An isoleucine in a cysteine-rich loop sat at the heart of the binding site, beside a helix bearing both acidic and nonpolar side chains. The target was a bacterial ferredoxin, an iron-sulfur electron carrier, and the design was a 91-residue minibinder.

Target sequence: MSDLCTISFPATDYPPLTLQPHQNLSEHLTIQNSPVLFGCRTGICGTCLVEVFGEISPPQLDEQEMLETLAPQQPNARLACQLNCTKNIEIRRLEK

Starting binder: SKKYRIETLMDSRRAIPDIAELLRLLREKKGVKDPILIIERAIRKGMPAWKVIIEIPKSKEAEKFVERQRRIRENNAKAAEEFGYNIREVN

That isoleucine, the target's Ile44, met the binder's Ile6, Leu22, Gln69 and Tyr85. Each trial edited the incumbent, meaning the best design so far. All structures and changes in binding were computed, and none was checked by experiment.

## Trial 1: A15H and Q69Y

With the starting design as the baseline, A15H plus Q69Y lowered predicted affinity. Ala15 had rested against the target's Gly39 and Cys45, and Gln69 against its Ile44. The variant could not be placed reliably. Either ring may have crowded the loop, but the effects were not separated.

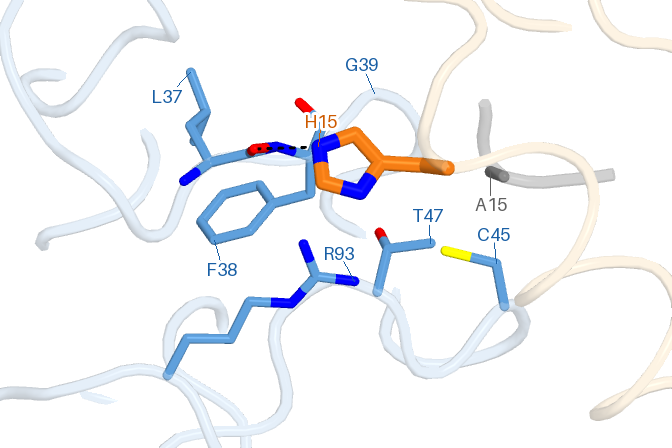
A15H, with the old side chain gray, the new one orange, and target residues including Gly39 and Cys45 blue. In every panel, a dashed line is a polar contact in that particular model; only those that persist from model to model count as bonds in the text.

## Trial 2: L25I

The L25I mutant was expected to bind much as the incumbent did, and was not kept. Leucine had touched the target's Thr69 and Leu70, while isoleucine reached only Thr69, suggesting that this Leu70 contact was dispensable.

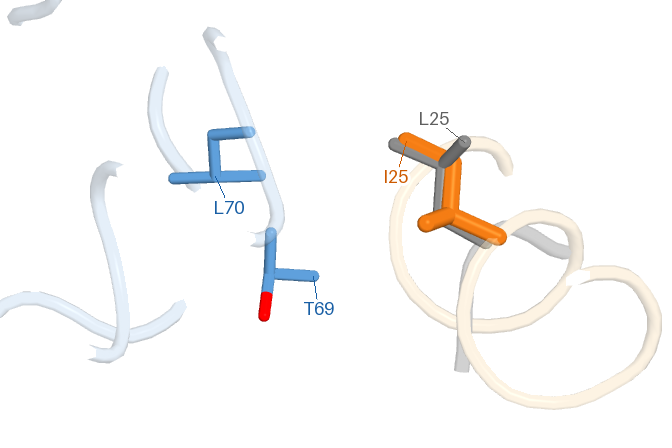
L25I beside the target's Thr69 and Leu70.

## Trial 3: L22A and K78L

In the model, the variant with L22A and K78L performed worse than the incumbent. Leu22 had spanned the target's Ile44, Met66 and Leu70, whereas Lys78 only grazed its Glu27. Alanine may have left a nonpolar gap, although no dependable structure emerged and K78L could have contributed.

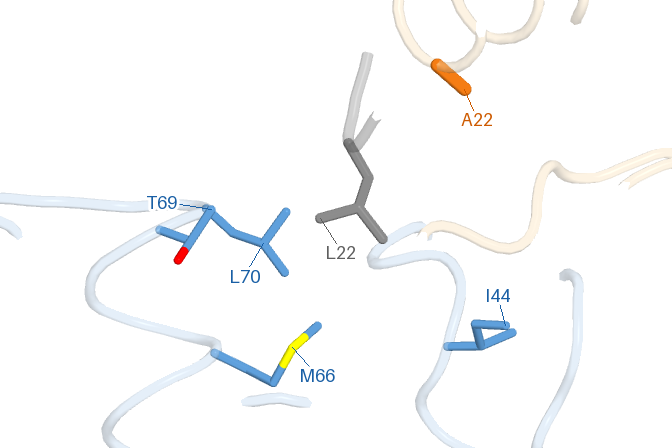
L22A overlaid on the incumbent's pose, near the target's Ile44, Met66 and Leu70.

## Trial 4: R14F

What R14F did to predicted binding was reduce it. Arg14 had only brushed the target's Ile31 and Leu37, and the variant's placement was uncertain, so the contacts did not explain the loss.

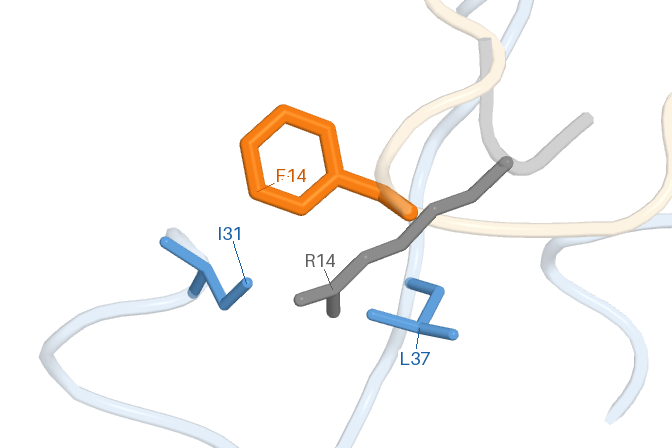
R14F on the incumbent's pose, beside the target's Ile31 and Leu37.

## Trial 5: R14L and I72K

The computed change in binding for R14L with I72K was a decrease. Arg14 had lain at the rim, and Ile72 against the target's Asp62. Lysine might seem a natural partner for that acid, but no convincing complex formed. Losing either the arginine or the nonpolar side chain at 72 could have been responsible.

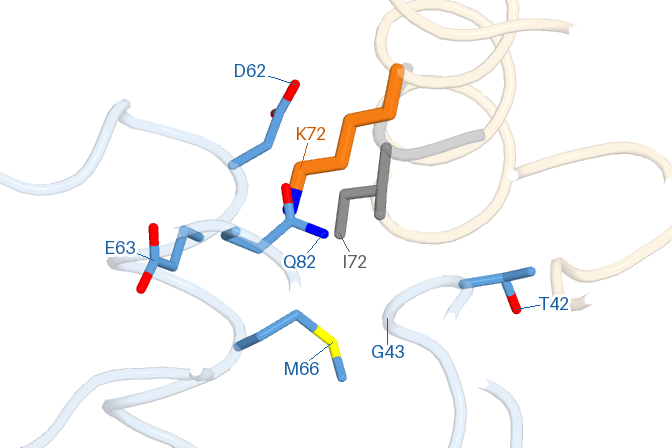
I72K on the incumbent's pose, near the target's Thr42, Asp62 and Met66.

## Trial 6: L26A

The predicted consequence of L26A was weakened binding. Leu26 had scarcely reached the target's Thr69, and the variant had no clear docking position. Leucine may have supported the binder's own fold, though the contacts could not show this.

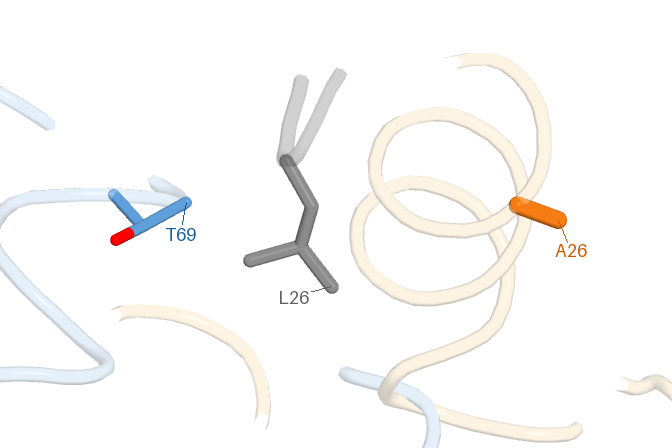
L26A overlaid on the incumbent's pose, beside the target's Thr69.

## Trial 7: R68T

Relative to the incumbent, R68T raised predicted affinity and was carried forward. Arg68 had lain across the target's Asp62, Glu65 and Met66, forming a salt bridge to Glu65. Threonine still touched both acids and hydrogen-bonded to Glu65. The binder's Arg71 took over the salt bridge and its Ile72 reached Met66, so the smaller residue may have let its neighbours settle closer.

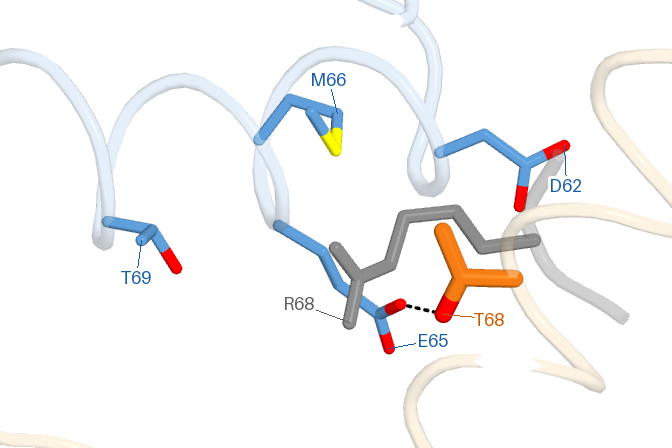
R68T with the target's Asp62, Glu65 and Met66.

## Trial 8: Y85Q

The Y85Q mutant was expected to bind less avidly than the incumbent. Tyr85 had leaned on the target's Ile44, and the variant gave no trustworthy arrangement. This incumbent may have depended on the ring to cover that isoleucine.

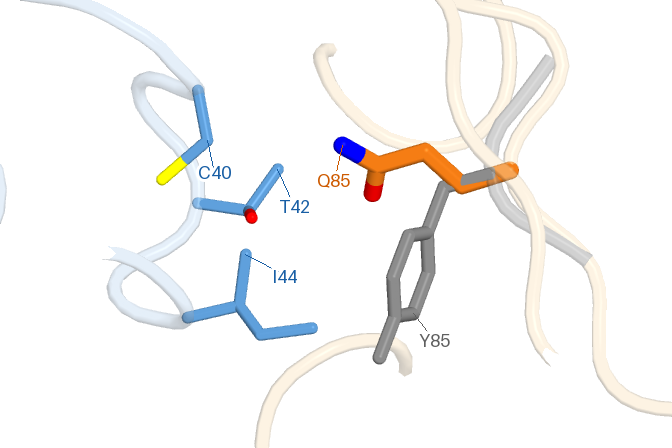
Y85Q on the incumbent's pose, near the target's Cys40, Thr42 and Ile44.

## Trial 9: M10Q

The M10Q variant performed on par with the incumbent in the model and was set aside. Glutamine kept methionine's contact with the target's Cys40 and added a hydrogen bond to its backbone. However, the binder shifted, and its Ile72 and Asn76 left the target's Thr42, perhaps cancelling any gain.

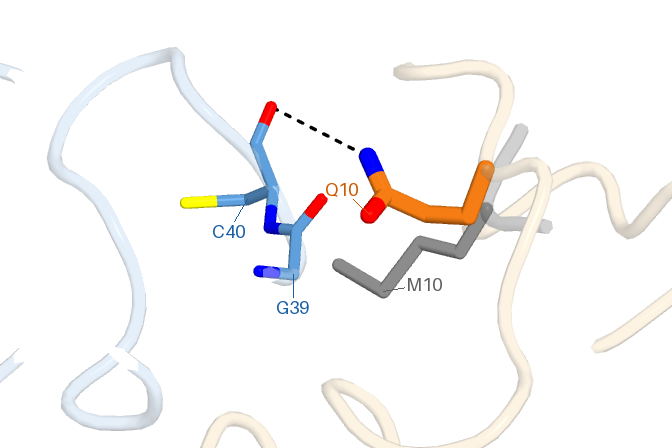
M10Q beside the target's Gly39 and Cys40.

## Trial 10: K30H and A80R

What K30H and A80R did together was reduce predicted binding sharply. Lys30 had made only glancing contact with the target's Thr69, as had Ala80 with its Thr42. With no reliable structure for the variant, so large a loss went unexplained.

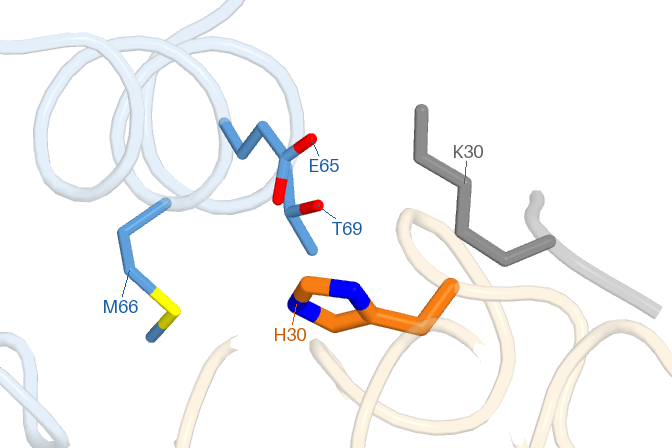
K30H on the incumbent's pose, near the target's Glu65, Met66 and Thr69.

## Trial 11: Q69M and I72L

For Q69M with I72L, computed binding increased, and both were kept. Met69 retained glutamine's contact with the target's Ile44 and added Met66. Leu72 still met the target's Asp62 and Met66 but traded Thr42 for Gly43 and Ile44. Fuller nonpolar cover between loop and helix plausibly helped, though neither edit was tested alone.

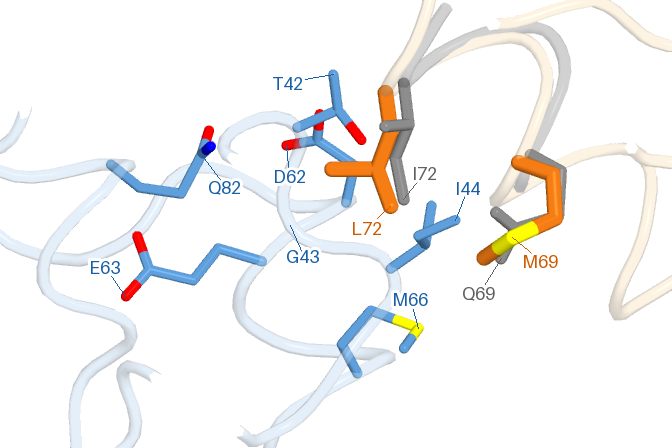
I72L and Q69M with the target's Gly43, Ile44, Asp62 and Met66.

## Trial 12: Y85Q

The predicted consequence of Y85Q on this incumbent was strengthened binding, and it was adopted. Tyrosine had touched the target's Thr42 and Ile44. Glutamine gave up Ile44 but hydrogen-bonded to Thr42 and the Cys40 backbone. Elsewhere, the binder's Phe65 replaced Met69 against the target's Met66.

The same edit had lost in trial 8. With the binder's Met69 and Leu72 now covering Ile44, position 85 may have been freed to serve the loop's polar groups. An edit's value could thus depend on its neighbours.

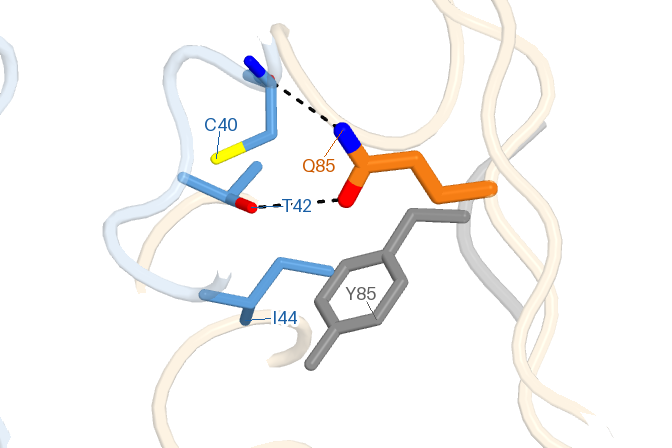
Y85Q with the target's Cys40, Thr42 and Ile44.

## Trial 13: D11E

D11E left predicted affinity at the incumbent's level and was not retained. Both acids formed a salt bridge with the target's Arg41, so the extra length apparently mattered little.

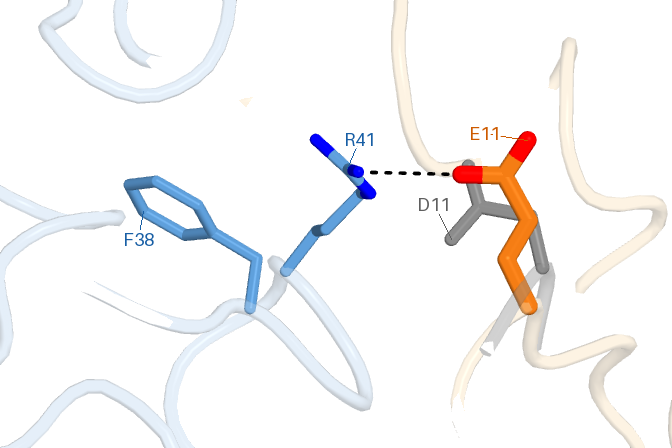
D11E beside the target's Phe38 and Arg41.

## Trial 14: M69R and Q85H

The mutant with M69R and Q85H was expected to bind far less avidly than the incumbent. Arg69 kept contact with the target's Ile44, added Met66 and hydrogen-bonded to the Gly43 backbone. His85 touched the target's Thr42 and Ile44 but lacked glutamine's hydrogen bonds. That loss, or the cost of burying a charge against nonpolar residues, may have outweighed the new contacts.

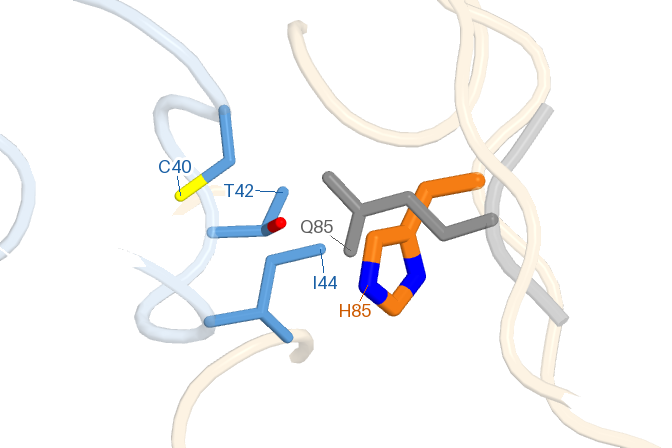
Q85H with the target's Cys40, Thr42 and Ile44.

## Trial 15: L22M and T68R

The variant with L22M and T68R performed better than the incumbent in the model and replaced it. Met22 kept the target's Ile44 and Leu70 but lost Met66. Arg68 exchanged threonine's hydrogen bond to the target's Glu65 for a salt bridge to Asp62. The binder's Lys30 now paired with Glu65, and its Lys29 hydrogen-bonded to the backbone of the target's Thr69.

This undid the edit from trial 7. Arginine may have suited its changed surroundings, or Met22 may have supplied the gain.

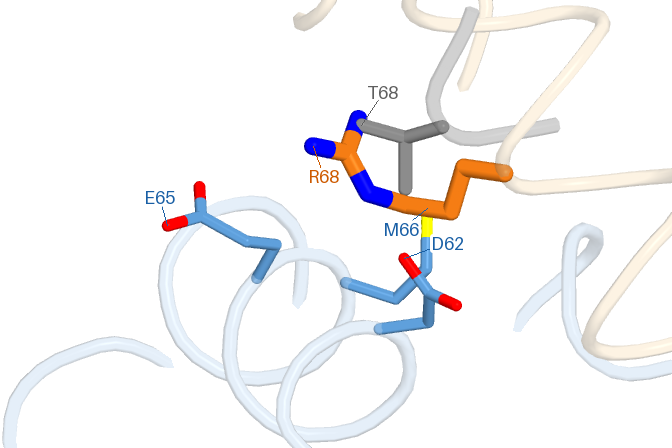
T68R with the target's Asp62, Glu65 and Met66.

## Trial 16: L25A

L25A did essentially nothing to predicted binding and was dropped. Alanine lost leucine's contact with the target's Leu70 and hardly reached Thr69, again suggesting that this position contributed little.

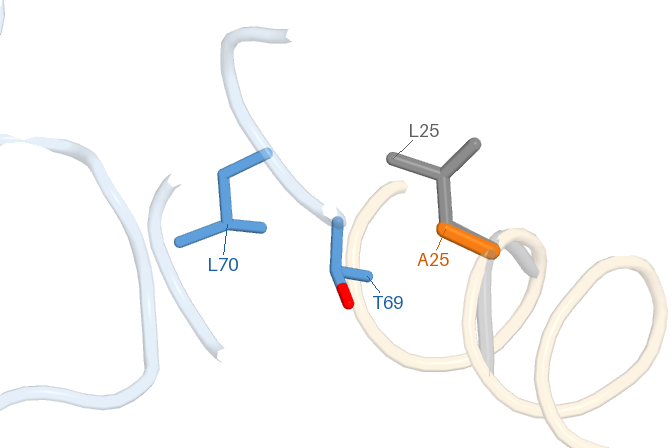
L25A beside the target's Thr69 and Leu70.

## Trial 17: L25I

The computed change in binding for L25I was negligible, so leucine stayed. Isoleucine kept the target's Thr69 but not Leu70. The bonds from the binder's Lys29 and Lys30 also disappeared, implying that they were not essential.

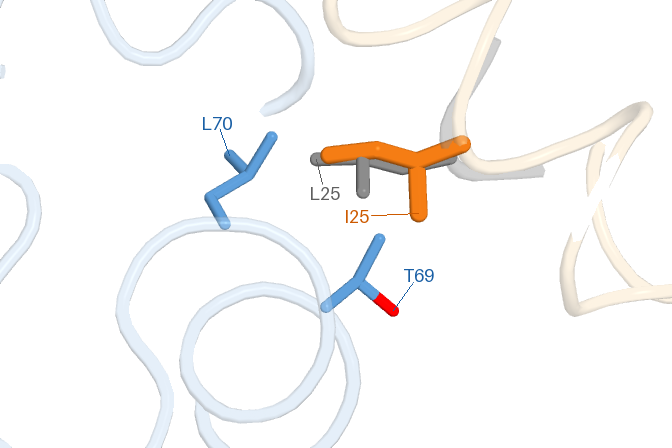
L25I with the target's Thr69 and Leu70.

## What the predictions favored

The best design came from trial 15 and was predicted to bind far better than the start. It carried L22M, Q69M, I72L and Y85Q, with Arg68 restored.

Final binder: SKKYRIETLMDSRRAIPDIAEMLRLLREKKGVKDPILIIERAIRKGMPAWKVIIEIPKSKEAEKFVERMRRLRENNAKAAEEFGQNIREVN

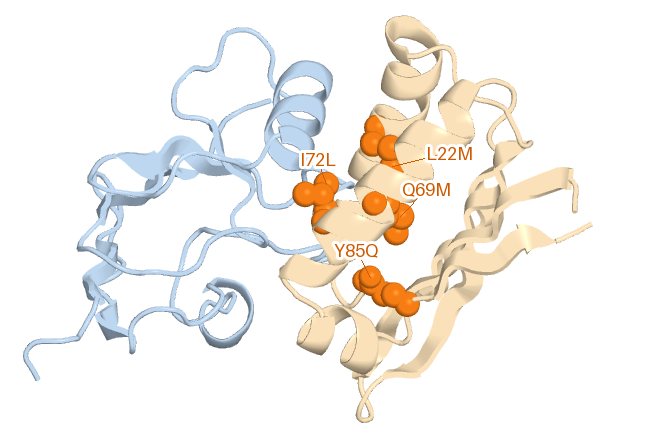
The final complex, with the target pale blue, the binder pale orange, and side chains that differ from the start as orange spheres.

The predictions favored nonpolar cover over and around the target's Ile44, Met66 and Leu70, supplied by the binder's Met22, Phe65, Met69 and Leu72. Once Met69 and Leu72 were present, they preferred glutamine at binder position 85, hydrogen-bonded to the target's Cys40 and Thr42. Complementary charges bordered this core: the binder's Arg68 and Arg71 faced the target's Asp62, and either acid at binder position 11 suited the target's Arg41. Binder positions 10 and 25 tolerated the substitutions tried.

The predictions disfavored phenylalanine at binder position 14 and alanine at 26. Paired edits gave less certain warnings against bulk at 15 or 80, alanine at 22, and positive charge at 69 or 72, where nonpolar side chains fared best.